# Shaping a nanobody interface against endoribonuclease YbeY

Target sequence: MIRYELNQSRLKGGRRVKEADVARTLKAVSEALRLRRDTEISVAFVSEKQMRAFNKEWRGKDTVTDVLSFGRLERAEKAERGEMAEILICYEQAKRQAEEMSHSVRDEILFLLVHGILHLSGYDHERPADAKRMFPLQTRILTRLGVDPRI

Starting nanobody: QVQLVESGGGLVQAGGSLRLSCAASGSVFSILFAGWYRQAPGKQRELVAAIFIAGNTRYADSVKGRFTISRGNAKNTVYLQMNSLSVEDTAVYYCAAIVLTKPPGGGVLTNYLYWGQGTQVTVSS

Folding the sequences together gives this model.
């Protein structure tokens, strides 16, 4: 099992995700991607203001986004040393998306976590051929977790 | 082109202190994640301290309360303050960081993980 850090200190109690749900999600995705057990993943919640600033500064887009992912994650047989990723999630944007999709904020957050990690492992969905590789894996992981895959 | 350069290692008496520095050079926009790792002879490399984008920190149990990771005023430097050193702290210390770079004229930012060359810390009794 990979190691992780969860920083949700800026969220009030009722908004916080159960740590067990995050751990189970990271376990499922790390097993599906066959990540090294010394891999480190940090998950942090940031404000809309912070996310907009980060998105502008780092991606050149002056808008709020739901998730930003940093680092690179390789399969264990290709990685020569432990790898590291950091995932930033905007709770407010996730909440709006959850309402739009008629599912819980908890499920949306877990979706974004899986989605963000798959991107760090080289998966993409902007081209149809890339989506054919990413979406089935994403759906399998999310279905195992009991989370709506949003296809 | 990005290089992480550690400095501040050396020989110190038990109970003493050292401050390690890690500087990112090249076309560096920002250090996002930074961590200090160490490897003693015949041992596996272990995480000693990490500082994350959101500002939270993590320490190995063996150094908690004695070591402090921090960012420098410039966005390209990270420090490890090591106090109350013991012989068990003797190791090569490595800086690792996710470094955000932006090519001249715009374009896609890169955020790869880089490692420094290591700096020796030796604690004598």
């Amino acid at each position: 099992m990979i190691r992780y850090e969860l920083n949700q200190s800026r969220l009030k109690g009722g908004r916080r995700v159960k740590e067990a749900d995050v751990a189970r999600t990271l376990k499922a995705v790390s097993e599906a991607l066959r990540l090294r057990r010394d891999t480190e993943i940090s998950v942090a919640f940031v404000s809309e203001k912070q996310m907009r600033a980060f998105n502008k500064e780092w991606r050149g887009k002056d808008t709020v986004t739901d998730v930003l992912s940093f680092g690179r994650l390789e399969r264990a047989e290709k990685a020569e040393r432990g790898e590291m990723a950091e995932i930033l999630i905007c709770y407010e944007q996730a909440k709006r998306q959850a309402e739009e999709m008629s599912h819980s904020v908890r499920d949306e957050i877990l979706f974004l976590l899986v989605h963000g990690i798959l991107h760090l492992s080289g998966y993409d969905h902007e081209r149809p051929a890339d989506a054919k590789r990413m979406f089935p894996l994403q759906t399998r992981i999310l279905t195992r977790l009991g989370v709506d895959p949003r296809i | 082109q990005v290089q992480l350069v550690e400095s501040g290692g050396g020989l110190v008496q038990a109970g003493g202190s050292l401050r390690l520095s890690c500087a990112a050079s090249g076309s560096v926009f920002s250090i996002l994640f930074a961590g200090w790792y160490r490897q003693a002879p015949g041992k596996q490399r272990e995480l000693v301290a990490a500082i994350f984008i959101a500002g939270n920190t993590r320490y190995a149990d063996s150094v908690k309360g004695r070591f402090t990771i921090s960012r420098g005023n410039a966005k390209n430097t990270v420090y490890l303050q090591m106090n109350s050193l013991s012989v068990e702290d003797t190791a090569v210390y490595y800086c690792a960081a996710i470094v955000l770079t932006k090519p001249p004229g715009g374009g896609v930012l890169t955020n790869y993980l880089y490692w420094g060359q290591g700096t020796q810390v030796t604690v004598s009794s």

The target is endoribonuclease YbeY from the Patescibacteria group. Every structure and binding effect described here is computed, not measured. Numbering runs sequentially along each chain and follows no antibody scheme.

The site spans target strands carrying acidic Glu5, Glu40 and Glu86, polar Asn7 and Ser42, and hydrophobic Phe70, Met84 and Leu88. A target helix adds Phe54, Glu57 and Trp58.

The starting nanobody lays CDR2, its second binding loop, across the strands. All three loops touch the target's aromatic residues, while the framework meets target Arg81. Each design modifies the working design, the best so far, which is initially the starting nanobody. Below, residues belong to the binder unless marked as the target's.

## 1. Asn56Asp and Arg58His

The calculation strongly disfavors the CDR2 pair Asn56Asp and Arg58His. Originally, Asn56 hydrogen-bonds to target Asn7, and Arg58 forms salt bridges with target Glu5 and Glu40. The variant cannot be placed reliably. Adding a negative charge while removing a positive one may suit this acidic surface poorly, though neither swap is tested alone.

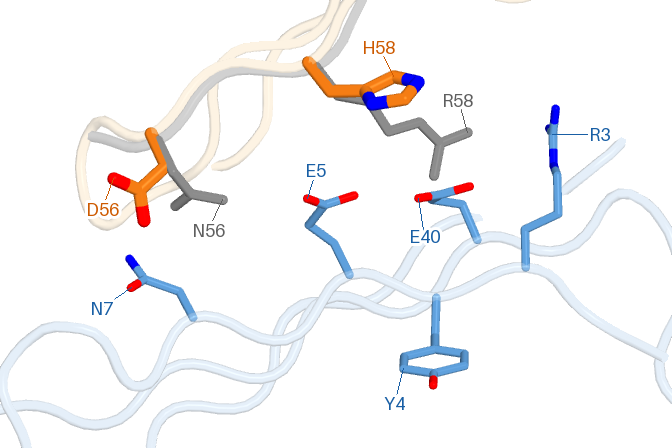
Asn56Asp and Arg58His are overlaid on the earlier pose, with old side chains gray, new ones orange, and target Glu5, Asn7 and Glu40 blue. Only one of the repeated predictions is pictured each time, with dashes for its possible hydrogen bonds; a bond that most other predictions lack is treated as absent in the text.

## 2. Ala54His and Leu113Met

With Ala54His in CDR2 and Leu113Met in CDR3, computed binding hardly moves. Both original residues only graze the target. His54 hydrogen-bonds to target Asn7 and Glu86, and Met113 rests against target Met84, while framework Arg45 loses its packing with target Arg81. New contacts do not necessarily make a better design, and neither swap is kept.

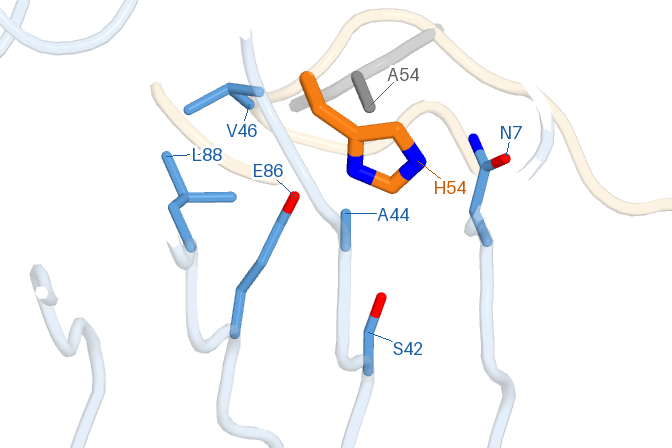
Ala54His is shown with target Asn7, Ala44 and Glu86.

## 3. Phe52Asn and Ile53Lys

Swapping in Phe52Asn and Ile53Lys, both in CDR2, sends computed binding sharply down. Phe52 normally covers target Glu5, Ser42, Met84 and Glu86, and Ile53 nestles against target Trp58 and Phe70. No dependable pose emerges for the variant. Plausibly, asparagine offers too little surface and lysine brings a charge that is costly to bury.

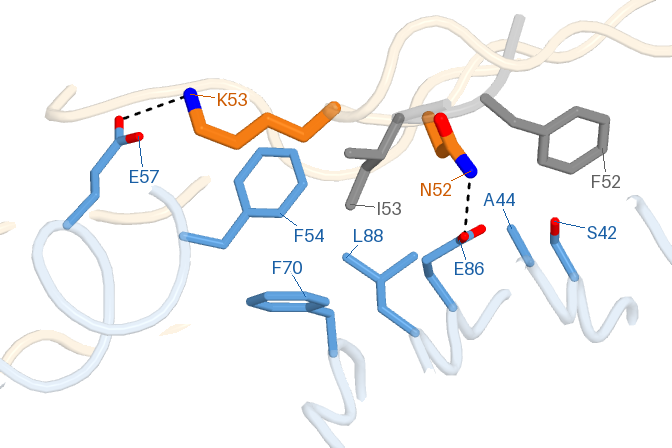
Phe52Asn and Ile53Lys appear with target Ser42, Phe54, Phe70 and Glu86.

## 4. Phe33Tyr and Asn56Thr

Phe33Tyr in CDR1 and Asn56Thr in CDR2 come out about even with the working design. Tyr33 retains the contact with target Met84, while Thr56 preserves the hydrogen bond to target Asn7 and touches target Glu5. The pose shifts, costing Arg45 its packing with target Arg81 and Ile98 its packing with target Phe70. Gains and losses may cancel.

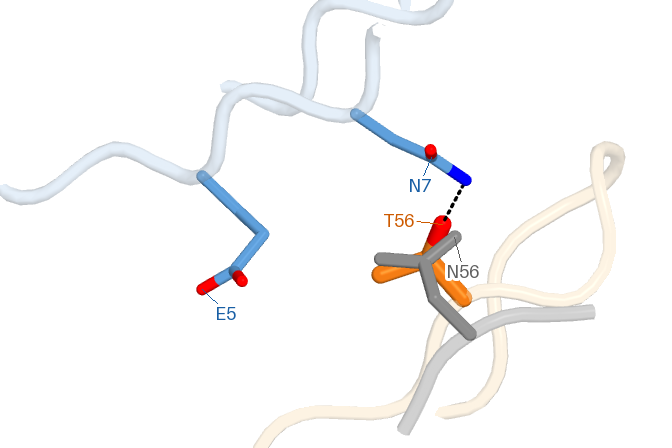
Asn56Thr is drawn beside target Glu5 and Asn7.

## 5. Ile53Pro

Ile53Pro in CDR2 is heavily disfavored by the calculation. Besides touching the target's aromatic rings, Ile53 makes a backbone hydrogen bond to target Glu86. Proline has no backbone NH to donate and restricts the loop's shape, so it could disturb both interactions. This remains an inference, because the variant's placement is uncertain.

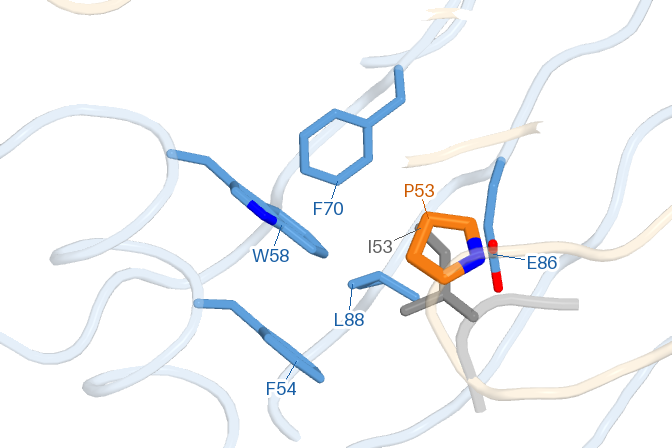
Ile53Pro is shown with target Trp58, Phe70 and Glu86.

## 6. Phe52Leu and Arg58Val

The CDR2 swaps Phe52Leu and Arg58Val leave computed binding essentially unchanged. Of the phenylalanine's partners, Leu52 keeps only target Ser42. Val58 touches target Glu5, giving up the salt bridges but also removing a positive charge near target Arg3. A smaller hydrophobic residue seems adequate at 52, at least in this pairing.

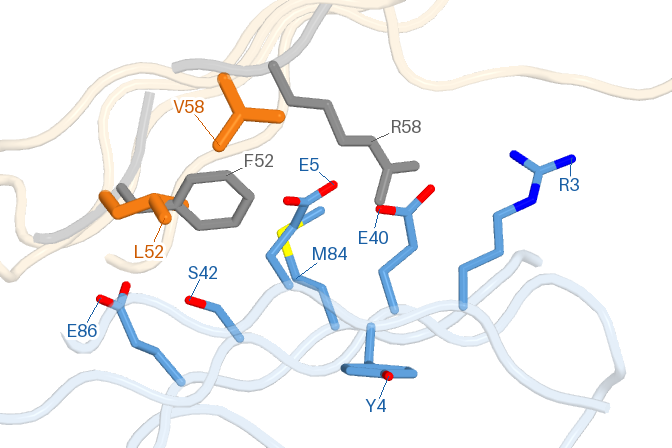
Phe52Leu and Arg58Val appear with target Arg3, Glu5, Glu40 and Ser42.

## 7. Phe52Glu and Ile53His

When CDR2 takes Phe52Glu and Ile53His, computed binding falls steeply. The original hydrophobic pair covers target Met84, Phe70 and Glu86, whereas the variant finds no convincing pose. Glutamate at 52 may be repelled by target Glu86, and histidine may be too polar for the aromatic patch. As in design 3, the two effects cannot be separated.

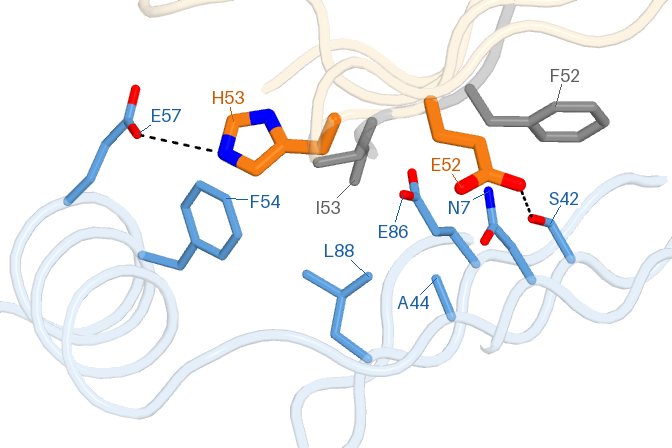
Phe52Glu and Ile53His are drawn with target Ser42, Phe54 and Glu86.

## 8. Arg58Gly

Arg58Gly in CDR2 makes little difference to the calculation. Glycine has no lasting target contact, so the salt bridges to target Glu5 and Glu40 appear dispensable. Repulsion from target Arg3 may offset their benefit. This suggests that the drop in design 1 involves more than losing arginine. The starting nanobody remains the working design.

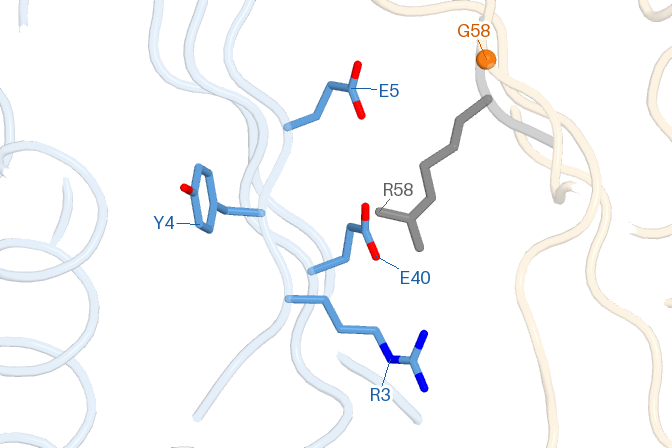
Arg58Gly is shown with target Arg3, Glu5 and Glu40.

## 9. Phe33Ala

With Phe33Ala in CDR1, computed binding goes up, and this becomes the working design. The ring that lay against target Met84 is gone, and alanine only brushes target Glu86. Elsewhere, Arg58 gains packing with target Arg3, and framework Trp115 with target Gly82. Removing bulk may let the surrounding interface settle more comfortably.

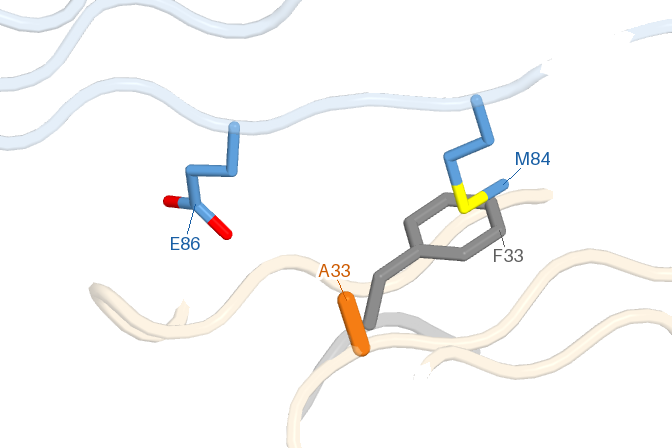
Phe33Ala appears beside target Met84 and Glu86.

## 10. Phe52Pro and Leu109Asp

Phe52Pro in CDR2 together with Leu109Asp in CDR3 is disfavored by the calculation. Proline scarcely reaches target Ser42 and Glu86 and leaves target Met84. Asp109 trades leucine's contact with target Trp58 for a salt bridge to target Arg59. Tyr112 gains contact with target Arg72, but Ile53 loses target Phe54. The lost hydrophobic packing probably outweighs the gains.

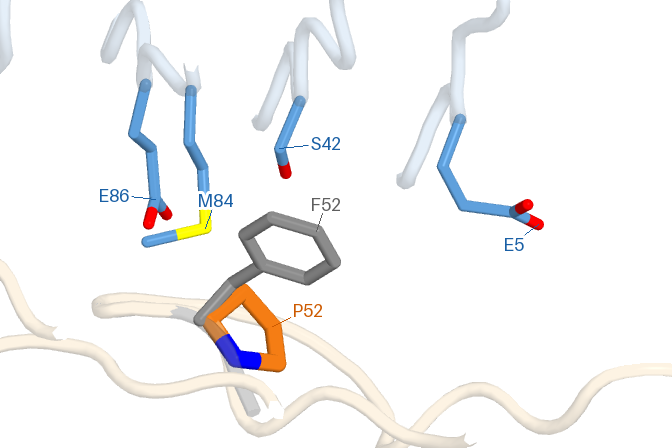
Phe52Pro is drawn with target Ser42, Met84 and Glu86.

## 11. Phe52Tyr

After Phe52Tyr in CDR2, computed binding stays level. Tyrosine still lies against target Ser42 and Glu86, and touches target Glu5 in place of target Met84. The ring seems to do much the same job, with no evident benefit from the hydroxyl, so Phe52 stays.

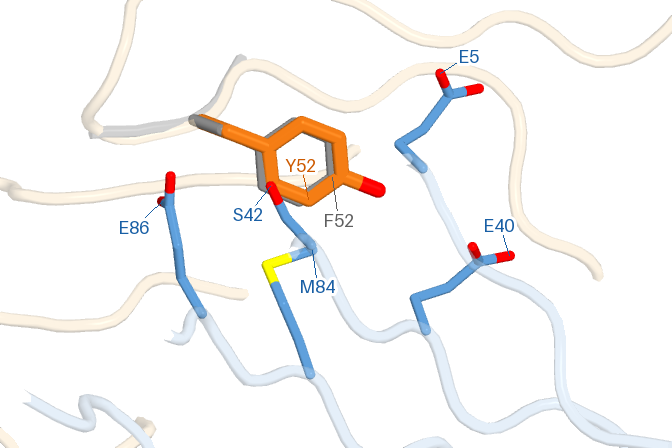
Phe52Tyr is shown with target Glu5, Ser42, Met84 and Glu86.

## 12. Asn56Tyr

Asn56Tyr in CDR2 is roughly neutral in the calculation. In the current working design, Asn56 rests against target Asn7. Tyrosine keeps that contact and extends to target Ala44. There is apparently room for a ring, but the added surface brings no advantage and the swap is not retained.

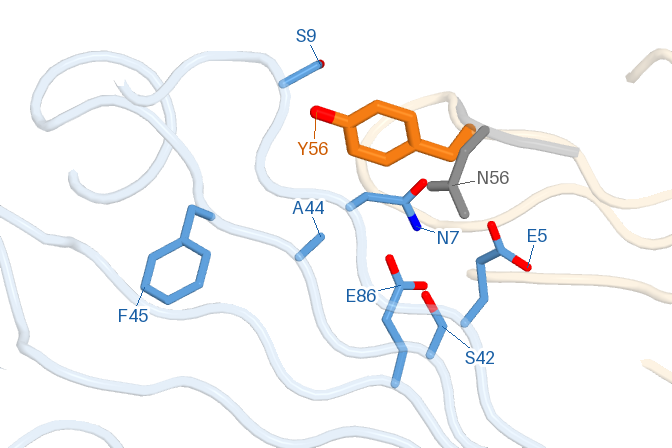
Asn56Tyr appears with target Glu5, Asn7 and Ala44.

## 13. Asn111Lys

Asn111Lys in CDR3 brings computed binding down. Asparagine touches target Phe70. Lysine does too, while also reaching target Trp58 and hydrogen-bonding to the target backbone at Ser69 and Gly71. These richer contacts do not explain the decline. One possibility is the cost of drawing a charged group out of water beside aromatic rings.

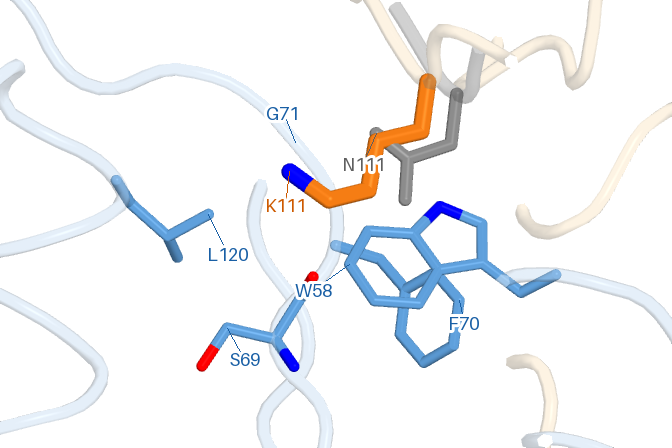
Asn111Lys is drawn with target Trp58, Ser69, Phe70 and Gly71.

## 14. Ala34Tyr and Ile53Trp

Ala34Tyr in CDR1 with Ile53Trp in CDR2 is favored by the calculation, and both enter the working design. Position 34 only skims target Met84 before and after. Trp53 keeps target Phe54 and Phe70 as partners and preserves the backbone hydrogen bond to target Glu86. It gains packing with target Leu88 while giving up packing with target Trp58 and Glu86.

Elsewhere, Asn56 gains a hydrogen bond to target Asn7, Tyr37 replaces Trp115 against target Gly82, and Arg58 loses a hydrogen bond to the backbone of target Tyr4. The broad indole may fill the hydrophobic patch better, but a contribution from Tyr34 cannot be excluded.

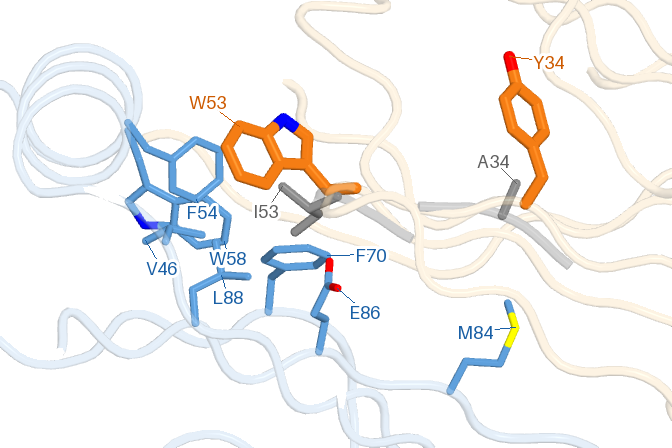
Ala34Tyr and Ile53Trp are shown with target Phe54, Phe70, Met84 and Leu88.

## 15. Tyr112Gln

Tyr112Gln in CDR3 leaves computed binding about where it is. Neither residue holds a persistent contact with the target, which fits the indifference. Asn56 loses a hydrogen bond to the backbone of target Val43 without apparent cost. The working design keeps Tyr112.

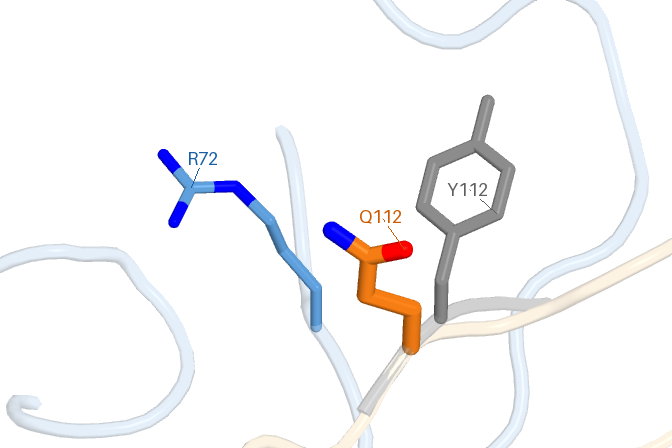
Tyr112Gln appears with target Arg72.

## 16. Leu32Trp and Asn56Gln

Combining Leu32Trp in CDR1 with Asn56Gln in CDR2 drives computed binding far down. Leu32 sits against target Phe54, Trp58 and Phe70, while Asn56 hydrogen-bonds to the target's Asn7, Ser42 and Val43 backbone. The variant has no trustworthy pose. Another tryptophan could crowd the patch that Trp53 occupies, and the longer glutamine could misalign the hydrogen bonds. Either or both may be responsible.

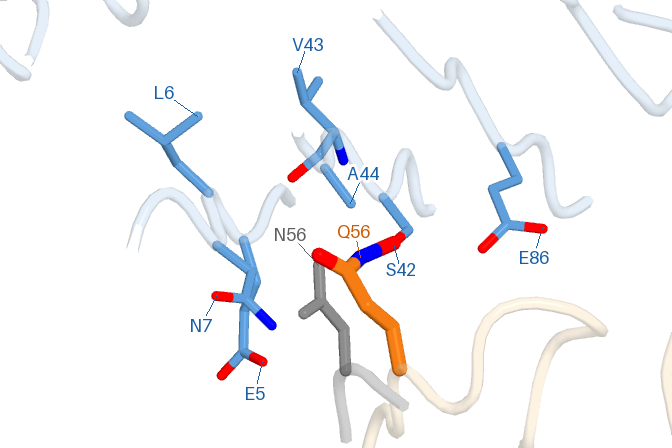
Asn56Gln is drawn with target Asn7, Ser42 and Val43.

## 17. Val108Pro

Val108Pro in CDR3 raises computed binding and joins the working design. Neither valine nor proline stays in contact with the target, so direct contacts offer no explanation. Elsewhere, Tyr37 moves its packing from target Gly82 to target Arg81, whose positive charge is no longer close to Arg45. Arg58 gains packing with target Tyr4 and Glu5, while Asn56 loses packing with target Asn7. Proline may act indirectly by restricting the loop's shape.

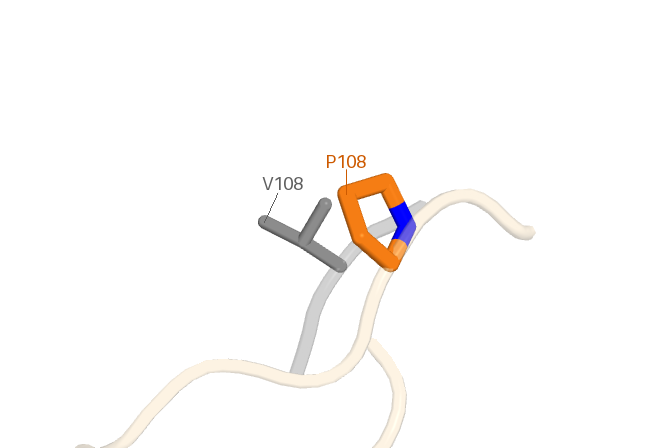
Val108Pro is shown with no target residue near enough to draw.

## 18. Phe52Tyr and Asn56Ile

The CDR2 pair Phe52Tyr and Asn56Ile is strongly disfavored by the calculation. Tyr52 retains the ring's contacts except target Ala85. Ile56 touches target Glu5 and Asn7, but cannot reproduce asparagine's hydrogen bonds to target Asn7 and Ser42. In the framework, Gln44 replaces Trp115 against target Arg81. Because Phe52Tyr alone is neutral in design 11, the lost hydrogen bonds are the likelier cause, although the working design has since changed.

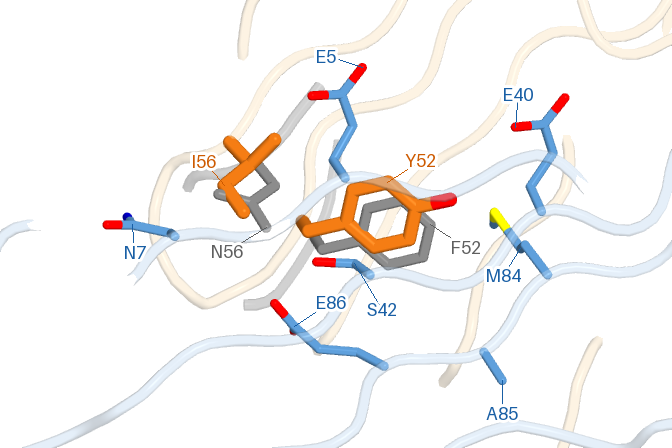
Phe52Tyr and Asn56Ile appear with target Asn7, Ser42, Met84 and Glu86.

## What the target asks of a binder

The best design is design 17, which carries Phe33Ala, Ala34Tyr, Ile53Trp and Val108Pro. The calculation favors it over the start by a wide margin and predicts its interface with confidence.

Final nanobody: QVQLVESGGGLVQAGGSLRLSCAASGSVFSILAYGWYRQAPGKQRELVAAIFWAGNTRYADSVKGRFTISRGNAKNTVYLQMNSLSVEDTAVYYCAAIVLTKPPGGGPLTNYLYWGQGTQVTVSS

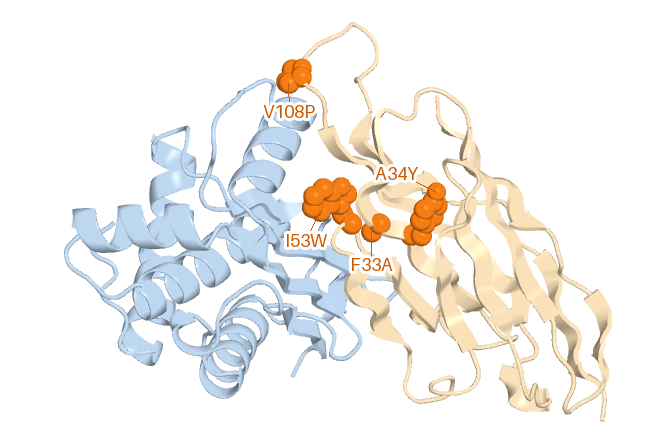
The whole final complex shows the target in pale blue, the binder in pale orange, and side chains that differ from the start as orange spheres.

The predictions favor hydrophobic cover over the target's nonpolar patch. Leu32 and Trp53 share target Phe54 and Phe70, Ile98 meets target Phe70 and Met84, and Leu100 meets target Trp58, although 98 and 100 are never varied. Tryptophan at 53, tested only alongside Tyr34, is preferred, and the backbone at 53 and 54 hydrogen-bonds to target Glu86.

Along the strands, the predictions favor an aromatic residue at 52, with leucine tolerated in one pairing. Position 56 accepts threonine or tyrosine in earlier designs, but asparagine is the safest choice once it links target Asn7 and Ser42. A small residue at 33 and proline at 108 are favored, while the salt bridges of Arg58 appear optional in the starting design.

The calculations argue against proline at 53, lysine at 111, and polar or charged residues at 52 and 53 together. Evidence from paired swaps also counsels caution with tryptophan at 32, proline at 52, aspartate at 109, and aspartate, glutamine or isoleucine at 56.